The binder covers a patch of an HTH-type transcriptional regulator from Streptomyces where the start of one helix lies beside a short loop and the two helices that the loop connects. The patch offers exposed backbone groups, serine and threonine hydroxyls, leucines, histidines and arginines. The binder is a 92-residue minibinder that meets it mainly through its third and fourth helices. All structures and binding outcomes described here come from computation, and none has been measured.

Target sequence: MRTGSGALTASERRIVEPAAAGRTNTEIAGLLHLARRTVETHLTSAYRKLGIRGRAELPAALERPRSPALT

Starting binder sequence: SKGLEKAFQRFVDALKRRYGGEAEEIAREKLAEKKAARKKKKGKELDEDDLIEILLDVGVDVIDELAERIGADPEEAFEMLIAFNRFVKERQ

Folding the sequences together gives this model.
Amino acid sequence: MRTGSGALTASERRIVEPAAAGRTNTEIAGLLHLARRTVETHLTSAYRKLGIRGRAELPAALERPRSPALT
Amino acid sequence: SKGLEKAFQRFVDALKRRYGGEAEEIAREKLAEKKAARKKKKGKELDEDDLIEILLDVGVDVIDELAERIGADPEEAFEMLIAFNRFVKERQ
């Protein structure tokens, strides 16, 4: 569970959840009726905020609580 | 793009009805920001394809601001956004 929940916005959380479950950017864009670029930019922002490099690390990042000492 | 503008206005009206006038202000602010940013990046006037992309993108920023500034339930707001974006996407 993340600490400092201002790190991910509501839209970022909405987009990362299906990404962590293995949905492609195209599938997420279709599910949420967003432009694919919008999905891409939000995932990139989320990776930076979570301290990960890409979507392969998303499942682990979302399941691990953040230390209170981090942002 | 008269239909797109009307659809966006209906989305804004729904937000205003549910969340109040601050939601309308947020929606207008975000649309103006997206238009200005895209016009600056493009270096010329926006066309219909630009507007479609802006409209498909603007709602997530509106939802984030609603959640942060007025405590709106993001799941509820996302339902309204999905309906609006589906309409926009189906038109182009």

Each mutant is made from, and compared with, the working design, meaning the best binder so far. Substitutions are always in the binder.

R86Q changes a fourth-helix arginine that rests against target H33. The substitution is predicted to be tolerated, with no advantage, and is not kept. Q86 still lies against H33, and binder E75 gains a salt bridge to target R14. The histidine contact apparently does not need a positive charge.

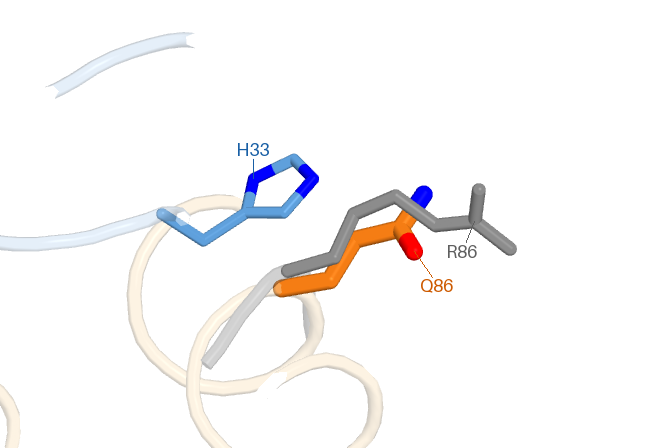
R86Q beside target H33, with the old side chain in gray, the new one in orange and the target in blue. In every panel, a dashed line is a polar contact in that particular model; only those that persist from model to model count as bonds in the text.

D57Q/D64T/E75W/N85Y spans both interface helices. Binder D57 hydrogen-bonds to target T38, D64 to target T9, S11 and the backbone of A10 and S11, and N85 to the backbone of target H33; E75 has no steady contact. The result is a large predicted loss, and the mutant is dropped. It cannot be placed reliably on the target. Disturbing several hydrogen-bonding sites is a plausible cause, but no one substitution can be blamed.

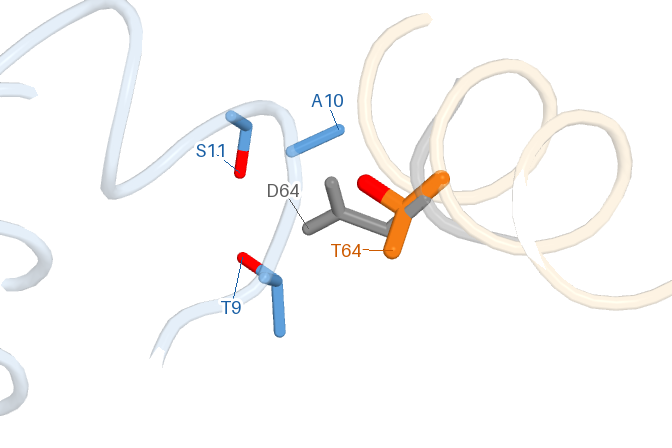
D64T, overlaid on the working design's pose, with target T9, A10 and S11.

In K41R/E75L/F78A/K89N, binder K41 starts near the like-charged target R37, and E75 lacks a steady partner. F78 sits against target S11 and R14, while K89 touches target H33 and hydrogen-bonds to the backbone of A29 and L34. This combination is computed to be strongly unfavorable and is set aside. No dependable binding arrangement emerges. Removing the phenyl ring may leave a gap, although its effect is not isolated.

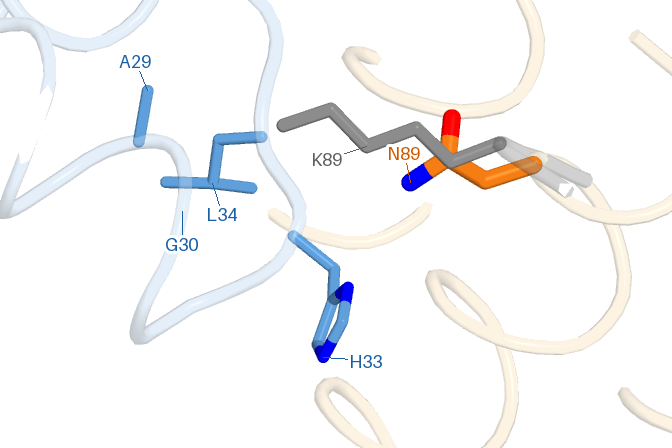
K89N, overlaid on the working design's pose, with target A29, G30, H33 and L34.

R38N replaces a second-helix arginine whose charge lies close to target R37. Predicted binding is essentially unchanged, so R38 stays. N38 makes no lasting contact, and binder K89 loses its bond to the backbone of target A29. Any repulsion between the arginines seems to cost little.

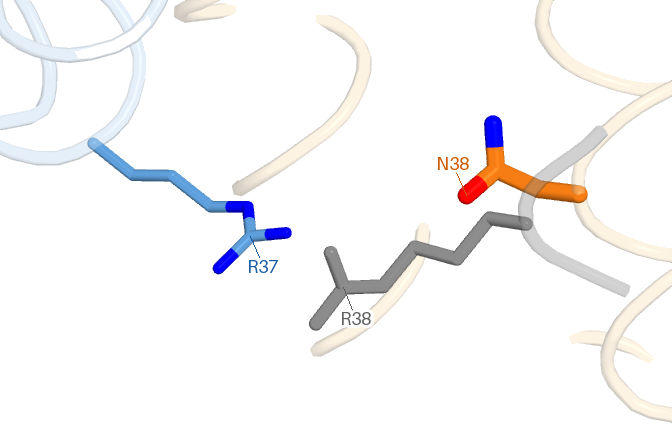
R38N and target R37.

D57Y puts an aromatic ring in place of the third-helix aspartate that touches and hydrogen-bonds to target T38. It is predicted to be damaging and is discarded. Y57 contacts target T38 and H42 without that hydrogen bond, while binder R86 gains one to target H33. The added contacts probably do not make up for a short carboxylate paired with the threonine hydroxyl.

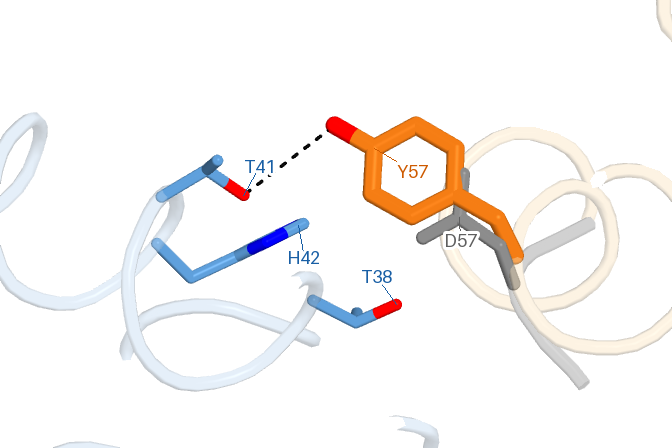
D57Y with target T38, T41 and H42.

D64Y alters the third-helix aspartate that bonds to target T9 and S11 and to the backbone of A10 and S11. The predicted loss is large, and D64 is retained. The mutant has no well-defined position on the target. Backbone NH groups at the start of a helix lack partners within it, so a small, negative side chain suits them; tyrosine likely forfeits this cap and crowds the site.

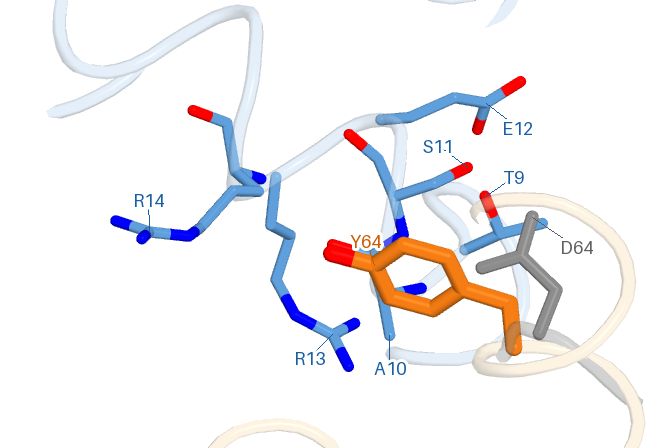
D64Y, overlaid on the working design's pose, with target T9 through R14.

V60L lengthens a third-helix side chain that lies against target S11 and L34. This is computed to be favorable, and the mutant becomes the working design. L60 keeps those contacts, reaches target H42 and hydrogen-bonds through its own backbone to S11, while binder F78 now also meets target A10. Leucine seems to fill the space between the target helices more completely than valine.

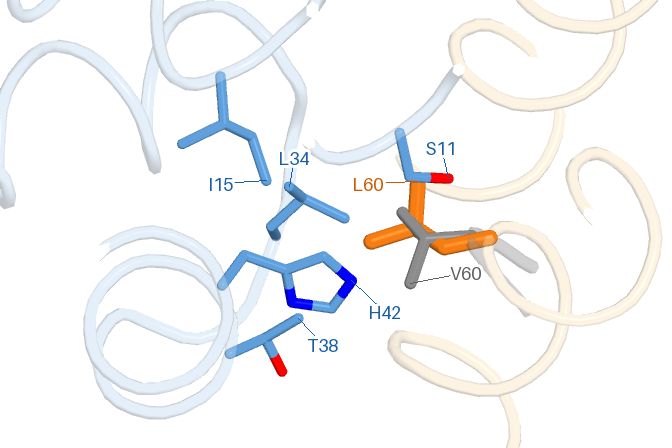
V60L among target S11, I15, L34, T38 and H42.

One helical turn away, L56H replaces a leucine that only grazes target H33 and L34. It brings a predicted gain and is carried forward with L60. H56 settles against target L34, A35 and T38 and hydrogen-bonds to the A35 backbone. Binder E53 picks up target R37, whereas K89 lets go of target H33 and the L34 backbone. The likely benefit is that imidazole offers both a flat packing surface and a polar partner for the exposed loop.

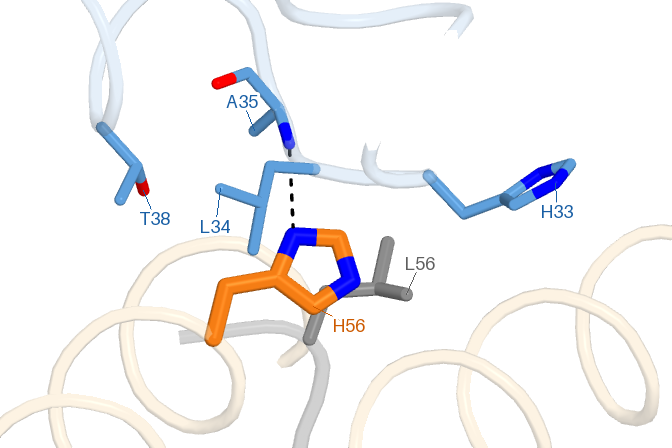
L56H with target H33, L34, A35 and T38.

D64Y is now made with H56 and L60 present, again replacing the aspartate that engages target T9, A10 and S11. It is predicted to be severely damaging and is not adopted. Once more the binder cannot be positioned with confidence, which suggests that the improved third helix still depends on this aspartate.

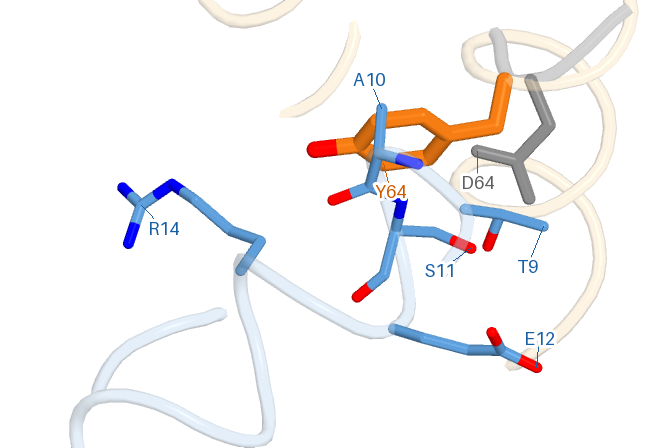
D64Y, overlaid on the working design's pose, with target T9, A10, S11, E12 and R14.

I82Q makes a polar residue of the fourth-helix isoleucine that leans on target L32. The computed effect is neutral, leaving the working design as it is. Q82 still touches L32 and adds a hydrogen bond to its backbone, and binder H56 gains one to the backbone of target H33. These bonds may merely offset the cost of taking an amide out of water.

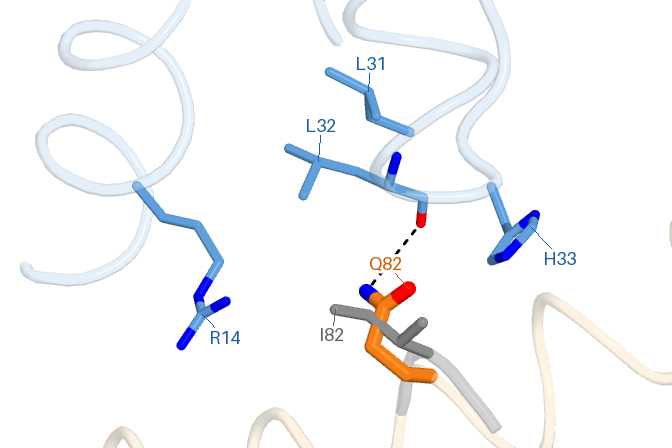
I82Q with target R14, L31, L32 and H33.

K6R/D57T/A72V/K89R includes two binder residues without steady target contacts, K6 in the first helix and A72 in a loop. D57 hydrogen-bonds to target T38, and K89 by now only brushes target H33. The mutant is computed to be unfavorable and is dropped. R6 and V72 remain unengaged and R89 rests on H33, but T57 scarcely reaches T38. Binder H56 also loses its packing with target L34 and T38 and its bond to A35. Together with D57Y, this points to the missing aspartate, though the other substitutions may contribute.

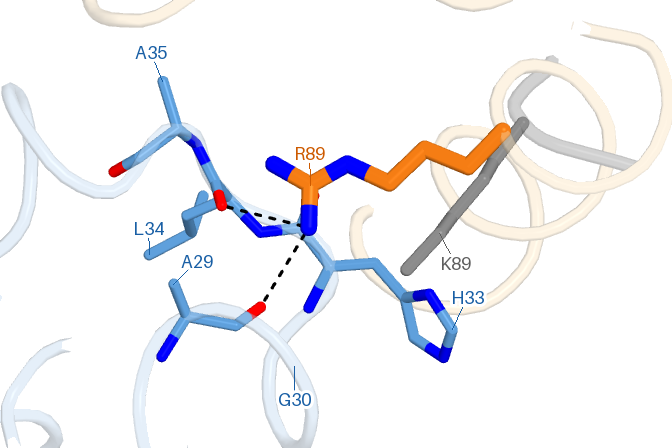
K89R with target A29, G30, H33, L34 and A35.

L60G removes the side chain lodged against target S11, L34 and H42. A large predicted loss follows, so leucine stays. No reliable complex is obtained. Glycine probably leaves a hollow at the center of the interface and may also loosen the helix, consistent with the predicted order of leucine over valine over glycine.

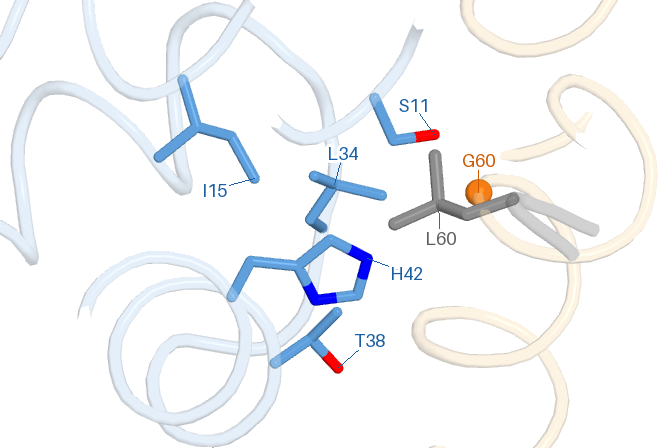
L60G, overlaid on the working design's pose, with target S11, I15, L34, T38 and H42.

K2S/Q9E/I52E/I82Q changes binder K2 near the chain's start, Q9 in the first helix and I52 in the third, none in steady contact, along with I82, which touches target L32. The set is predicted to be advantageous, and all four substitutions enter the working design. S2 and E9 stay out of the interface, E52 lies against target A35, and Q82 keeps L32 while hydrogen-bonding to target R14. Since I82Q alone is neutral, the gain presumably needs at least one of the others. The new A35 contact could help, as could a more negative binder facing target arginines, but neither explanation is tested separately.

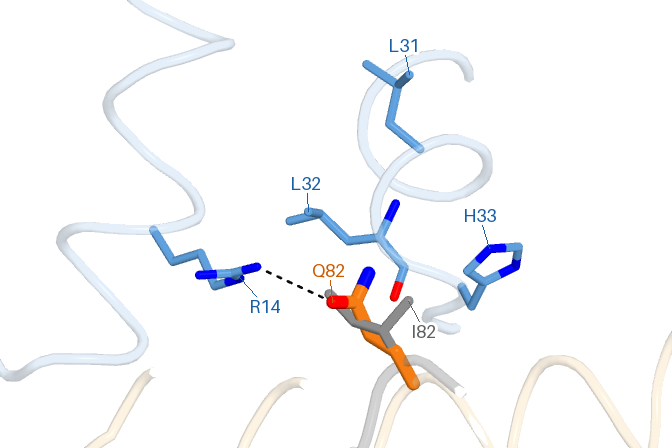
I82Q from the combined mutant, with target R14, L31, L32 and H33.

G21E adds an acidic side chain at a second-helix position with no steady target contact. Predicted binding hardly moves, and glycine is kept. E21 finds no partner either, while binder R38 comes close to the like-charged target R37. The position is probably too remote to matter much.

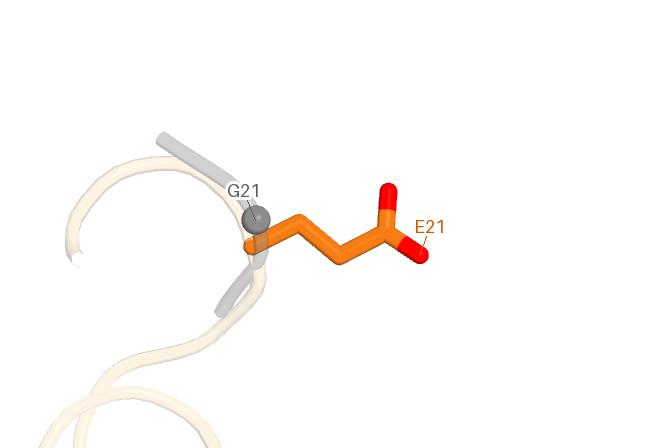
G21E, with no target residue near enough to be drawn.

E53D/H56M/L60V/F78Y alters four interface residues. Binder E53 touches target R37 and bonds through its backbone to T38; H56 covers target L34, A35 and T38 and bonds to the A35 backbone. L60 meets target S11, L34 and H42, and F78 lies on target R14. The combination is computed to be highly unfavorable and is rejected. Its placement is too uncertain to read contacts from. Reversing V60L and giving up the histidine's hydrogen bond are plausible causes, but the individual effects cannot be separated.

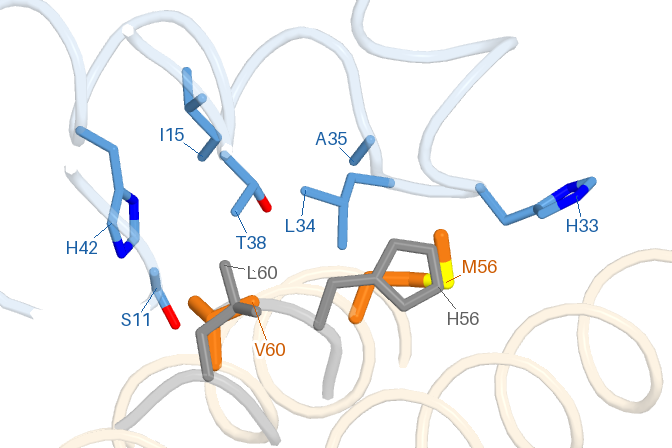
L60V and H56M, overlaid on the working design's pose, with target S11, I15, H33, L34, A35, T38 and H42.

K89T shortens a fourth-helix lysine that no longer holds any steady target contact. It is predicted to be tolerated, without benefit, and is not carried forward. T89 only skims target H33, so the lysine's original backbone bonds appear dispensable in this background.

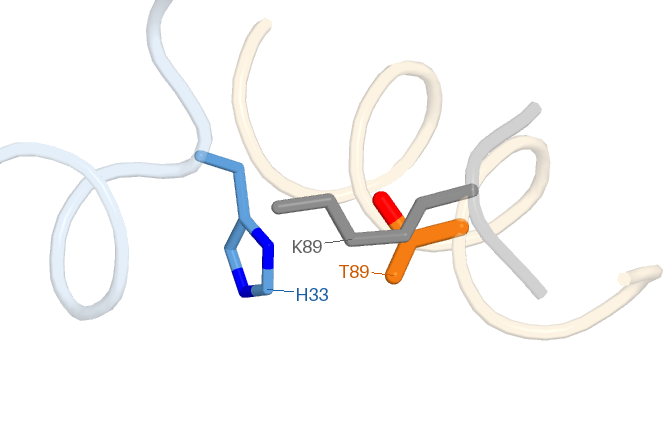
K89T beside target H33.

The best design overall carries K2S/Q9E/I52E/L56H/V60L/I82Q. It shows a large predicted gain over the starting binder, and its interface is modelled with confidence.

Final binder sequence: SSGLEKAFERFVDALKRRYGGEAEEIAREKLAEKKAARKKKKGKELDEDDLEEILHDVGLDVIDELAERIGADPEEAFEMLQAFNRFVKERQ

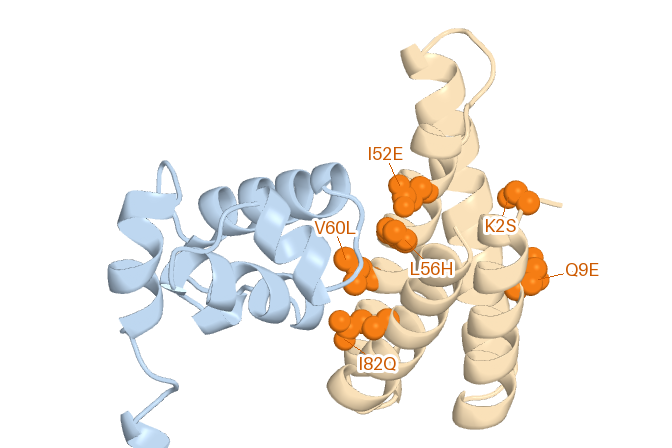
The whole final complex, with the target in pale blue, the binder in pale orange and side chains that differ from the start as orange spheres.

For this target, the predictions favor a binder whose third helix carries the interface. They prefer aspartate at 64 to cap the target helix at T9, A10 and S11, and leucine at 60 to fill the space among target S11, L34 and H42. Histidine at 56 combines packing with a bond to the backbone of target A35, and aspartate at 57 pairs with target T38. Binder E52 and E53 extend this surface to target A35 and R37.

The fourth helix supplies supporting contacts: P74 with target A10, E75, F78 and Q82 with target R14, and N85 and R86 with target H33. Glutamine is tolerated at binder positions 82 and 86, as is threonine at 89, whereas E75, F78 and N85 change only in combinations, so their individual needs remain unknown. The predictions argue against tyrosine in place of either key aspartate, against shrinking position 60, and against giving up several hydrogen-bonding side chains at once.